Side-chain changes in a minibinder against the DeaD helicase

The target is the helicase C-terminal domain of the ATP-dependent RNA helicase DeaD from Mycobacterium tuberculosis.

Target sequence: NISQSYIQVARKMDALTRVLEVEPFEAMIVFVRTKQATEEIAEKLRARGFSAAAISGDVPQAQRERTITALRDGDIDILVATDVAARGLDVERISHVLNYDIPHDTESYVHRIGRTGRAGRSGAALIFVSPRELHLLKAIEKATRQTLTEAQLPTVEDVN

Starting binder sequence: DLRAGLEAFRAAADSYPGRLSNNTARVLLRRALPGVEVLSVERDKAAGTTTQRFRWRDYAIEVVRRARDGKVLSITARRLPQ

All structures and outcomes here are computed rather than measured, with the effect of each change inferred from how the predicted interface scores.

The first variant carries N23→L in the binder's second helix, and the modelled interface deteriorates sharply. In the starting design, N23 hydrogen-bonds to the backbone of target E23, rests against target F25, and reaches target D77 through its own backbone. With leucine, the binder can no longer be placed reliably on the target. Leucine is similar in size but has no side-chain amide, which suggests that this position needs hydrogen bonding as well as bulk. The starting design remains the reference, the best design so far, on which each variant is built.

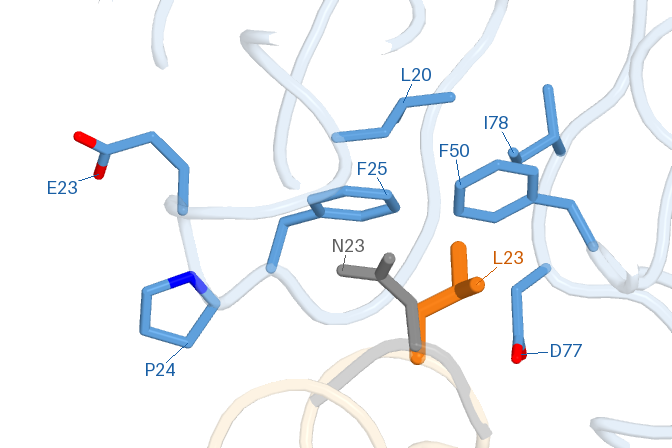
N23→L is shown with target L20, E23, P24, F25, F50, D77 and I78, with the old side chain in gray, the new one in orange and the target's residues in blue. Throughout, dashed lines are the polar contacts of just the one model drawn; a bond that most other predictions lack is treated as absent in the text.

V38→L, on the binder's first strand, gives a predicted gain. Valine touches only target G49, whereas the longer leucine also reaches F50 in the same target loop. Other contacts adjust as well. Binder N22 and N23 now bond to target D77 through their side chains instead of their backbones, binder R19 forms a salt bridge with target E26, and binder T24 loses its hydrogen bond to the backbone of target F25. The added nonpolar contact is a plausible cause of the gain, though these adjustments may contribute. This variant becomes the reference.

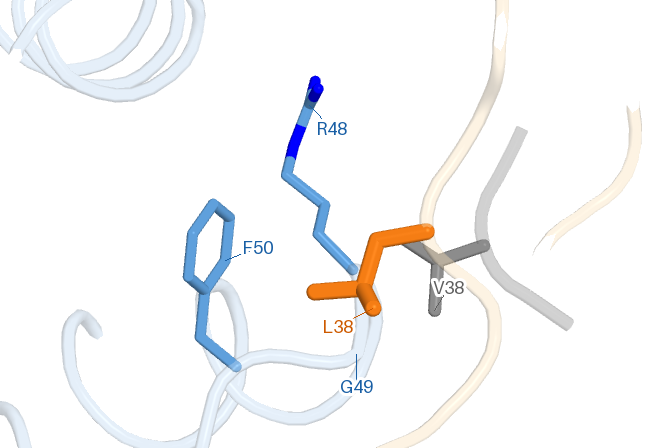
V38→L is shown with target R48, G49 and F50.

The neighboring change L39→F is inferior by the score. Binder L39 only grazes target G49, and the phenylalanine makes no lasting contact with the target. So little is given up that the contacts hardly explain the loss. Leucine is retained.

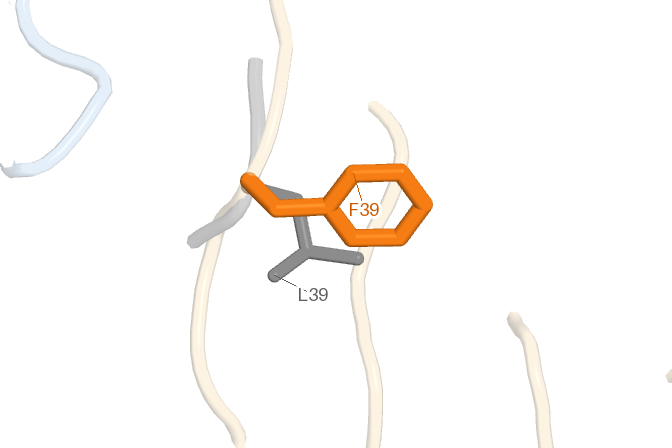
L39→F is shown, with no target residue close enough to be drawn.

With V27→R in the second helix, computed binding goes down steeply. Binder V27 sits against target V22, E23 and P24, and the arginine variant has no dependable bound position. Although target glutamates lie nearby, the site probably suits a compact nonpolar group and cannot accommodate a long, charged one. The change is dropped.

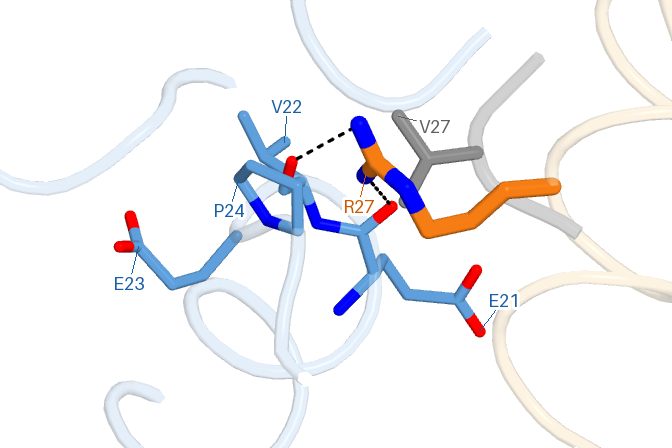
V27→R is shown with target E21, V22, E23 and P24.

L39→K leaves the score essentially level. Lysine skims target G49 just as leucine does, consistent with a position at the rim of the interface where a charge finds no partner. The reference stays as it is.

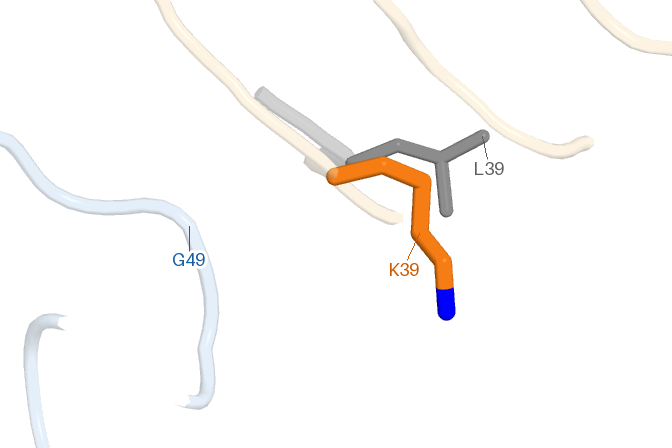
L39→K is shown with target G49.

With W56→Y, on the binder's second strand, the modelled interface improves. Neither aromatic residue is in sustained contact with the target, so the contacts offer no explanation. An indirect effect through the binder's own fold is possible. Y56 joins L38 in the reference.

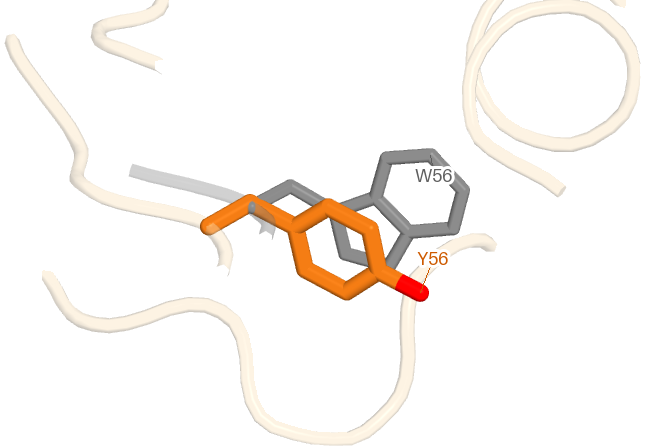
W56→Y is shown, with no target residue close enough to be drawn.

T24→V, in the second helix, produces a large predicted loss. Both side chains lie against target P24, and the only new contact is a hydrogen bond from binder R26 to the backbone of target E21. Valine has nearly the shape of threonine, with a methyl in place of the hydroxyl, so it may give up polar character without gaining any reach. The contacts do not account for a loss of this size, however. Threonine is retained.

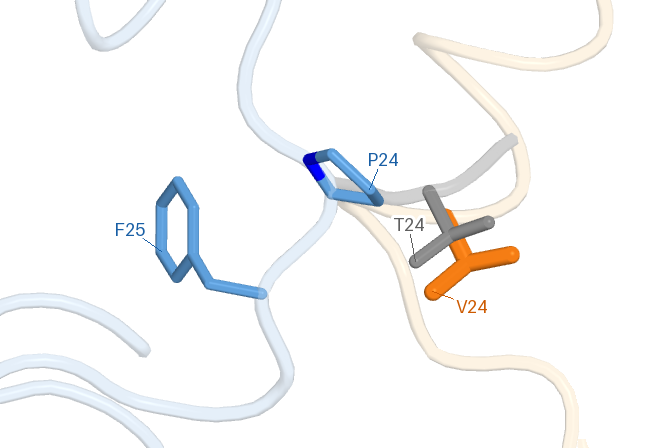
T24→V is shown with target P24 and F25.

L39→F, now made in the reference containing Y56, again lowers computed binding. Here both leucine and phenylalanine brush target G49. The ring adds no contact, and the reason for its cost remains unclear. The reference is unchanged.

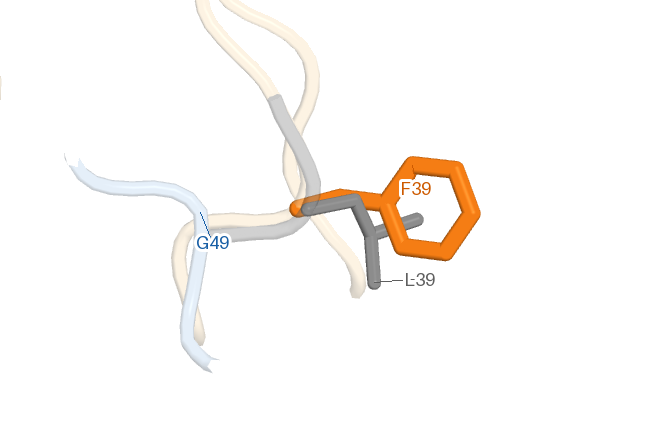
L39→F is shown with target G49.

The double change S21→E/L39→F is superior by the score. Binder S21, in the loop before the second helix, hydrogen-bonds to the backbone of target F25 and touches target E26. Glutamate gives up that bond, keeps the E26 contact and forms a salt bridge with target R93, although it also brings its negative charge near target E26 and D77. Binder N22 settles against target D77, while binder F39 stays marginal beside target G49. Because L39→F alone is a loss in the same reference, the glutamate is the likely source of the gain, perhaps because the salt bridge outweighs the repulsion. Both changes pass into the reference.

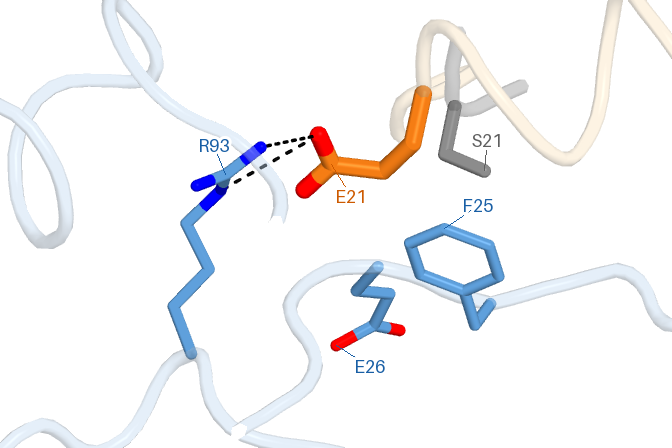
S21→E is shown with target F25, E26 and R93.

With N22→K/R26→K, both in the second helix, the modelled interface deteriorates severely. In the reference, binder N22 lies against target D77 and hydrogen-bonds to it, while binder R26 bonds to the backbone of target L20 and leans on target F50. The double variant yields no trustworthy arrangement of the two proteins. Lysine lacks both the short amide of asparagine and the flat guanidinium group of arginine, so either replacement could be responsible. Neither is kept.

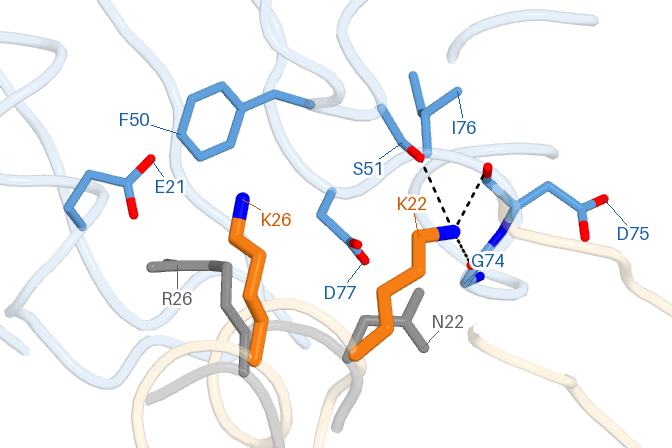
N22→K/R26→K is shown with target E21, F50, S51, G74, D75, I76 and D77.

T24→I brings a predicted gain. Where threonine touches target P24, isoleucine lies against target F25, and binder V27 loses its contact with target E23. Since valine fares badly here, nonpolar character alone is not a sufficient explanation. The extra carbon of isoleucine may supply the reach needed to meet the aromatic residue. The comparison is imperfect, because valine was tested before binder positions 21 and 39 changed. I24 enters the reference.

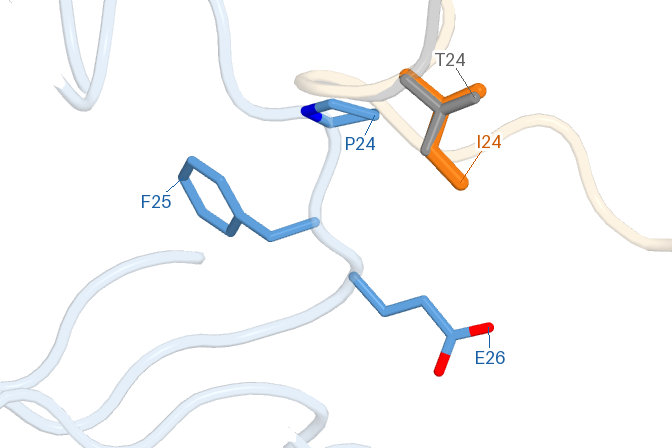
T24→I is shown with target P24, F25 and E26.

After E21→L in the binder, computed binding falls a long way. Leucine contacts target P24, F25 and E26, but the salt bridge to target R93 is gone and the binder shifts on the target. Binder N22 no longer rests on target D77, binder N23 loses its hydrogen bond to that aspartate, and binder R26 leaves the backbone of target L20. New interactions appear, from binder R19 to target E26, binder N23 to the backbone of target E23, and binder R26 to target E21, but they evidently do not compensate. Both serine and glutamate make a polar interaction from position 21, which may help hold the adjoining helix in place. Glutamate stays.

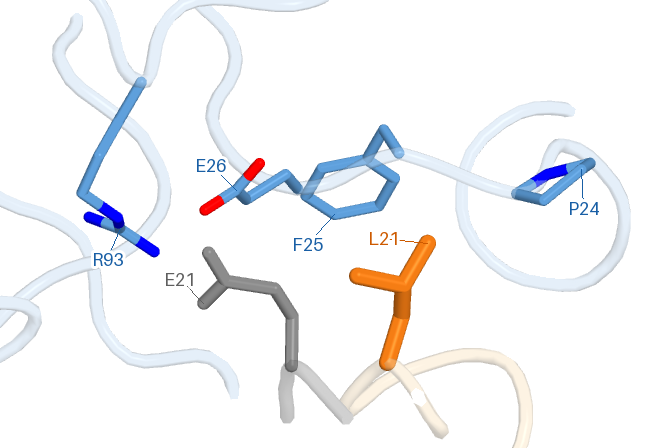
Binder E21→L is shown with target P24, F25, E26 and R93.

K45→Y, in a binder loop, is far inferior by the score. Lysine forms a salt bridge with target D75. Tyrosine still touches that aspartate and hydrogen-bonds to it, but carries no charge. The result suggests that charge pairing is what matters at this site and that a neutral hydrogen bond is a poor substitute. The reference keeps K45.

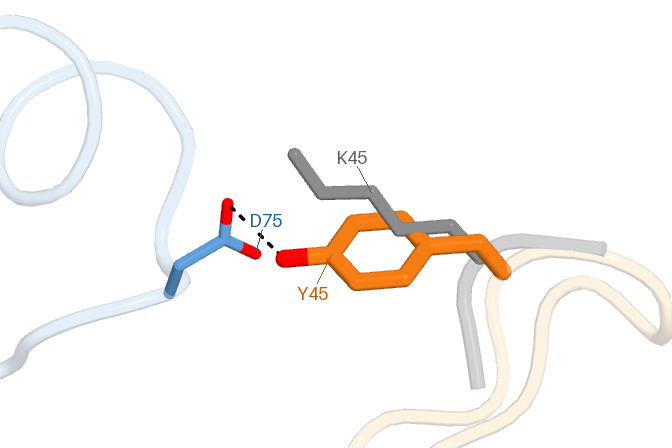
K45→Y is shown with target D75.

R30→L, further along the second helix, makes no appreciable difference to computed binding. Arginine hydrogen-bonds to the backbone of target E21 and touches target E21 and V159. Leucine keeps the V159 contact and trades E21 for target V22, while binder V41 loses touch with target S51. The nonpolar contact seems roughly to balance what is lost, and the change is not adopted.

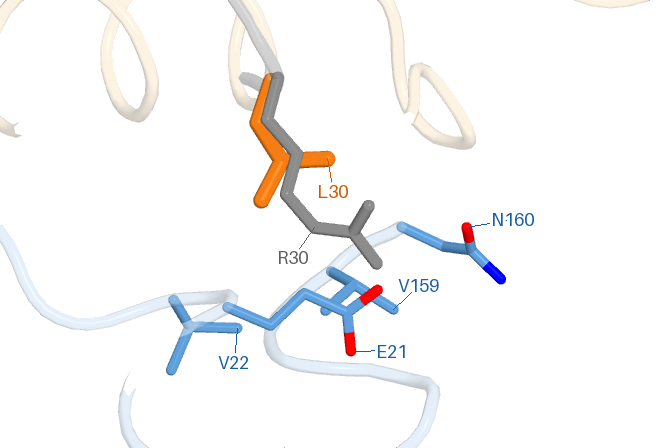
R30→L is shown with target E21, V22, V159 and N160.

R30→W also scores about the same as the reference. Tryptophan gives up the interactions with target E21 and spreads over target V22, V156 and V159. Binder V27 regains target E23, and binder V41 again parts from target S51. Three quite different side chains thus perform alike, and covering more of this valine-rich patch brings no predicted advantage. Arginine is retained.

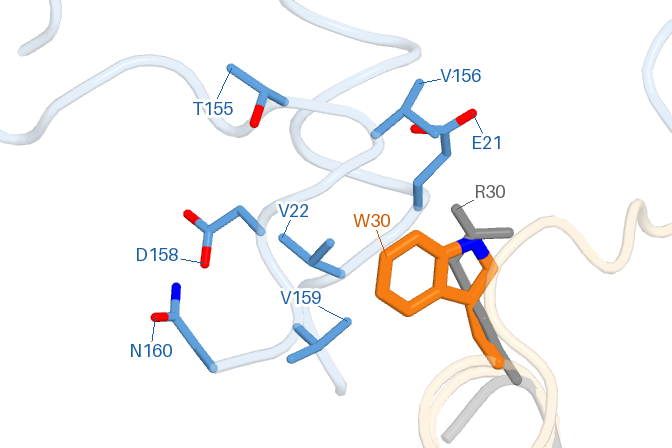
R30→W is shown with target E21, V22, T155, V156, D158, V159 and N160.

With R19→N, in the loop before the second helix, the modelled interface is neither better nor worse. In this reference binder R19 has only a glancing contact with target D73, and asparagine has no persistent partner. There appears to be little to lose here, and the reference stands.

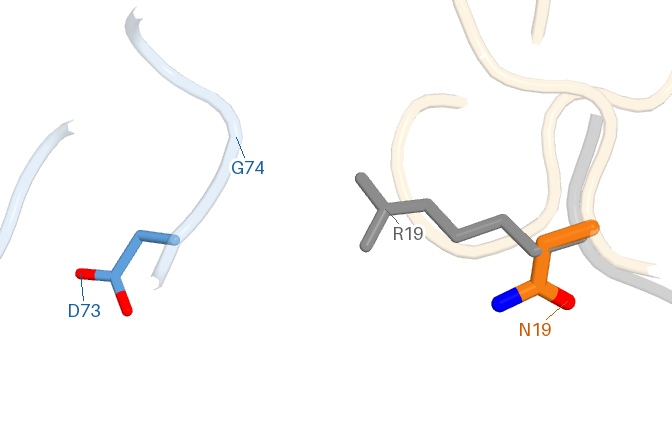
R19→N is shown with target D73 and G74.

The best design overall carries S21→E/T24→I/V38→L/L39→F/W56→Y. It is far superior to the starting design by the score, and its interface is predicted with confidence.

Final binder sequence: DLRAGLEAFRAAADSYPGRLENNIARVLLRRALPGVELFSVERDKAAGTTTQRFRYRDYAIEVVRRARDGKVLSITARRLPQ

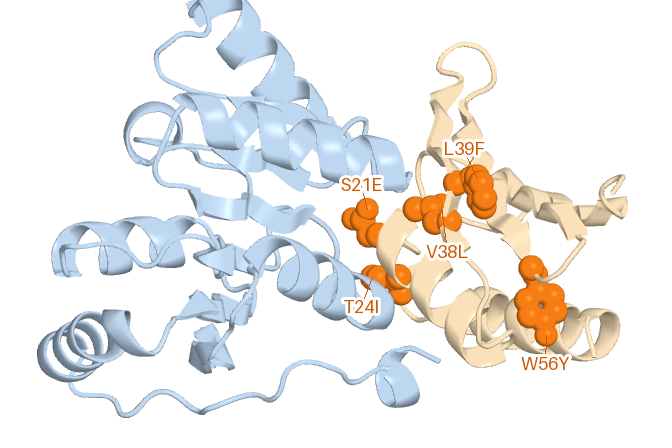
The whole final complex is shown with the target in pale blue, the binder in pale orange and the side chains that differ from the start as orange spheres.

The predictions favor a binder that combines closely fitted nonpolar contacts with specific polar ones, mostly on the target's loops. The nonpolar part comes from a compact V27 against target V22 and P24, an I24 that reaches target F25, and an L38 that spans target G49 and F50. The polar part comes from the amides of binder N22 and N23 at target D77, and from binder R26 between the backbone of target L20 and target F50, although positions 22 and 26 were only tested together. Charge pairs complete the interface, with an acidic residue at binder position 21 facing target R93 and a basic one at 45 facing target D75. Binder R43 also pairs with target D75 but was never varied.

Binder positions 19 and 30 tolerate the replacements tried. Tyrosine is favored at 56 for reasons the contacts do not reveal, and F39 is carried along without evidence that it helps. The predictions argue against leucine in place of the polar residues at binder positions 21 and 23, valine at 24, a long charged side chain at 27, lysines at 22 and 26 together, and exchanging the positive charge at 45 for a neutral ring.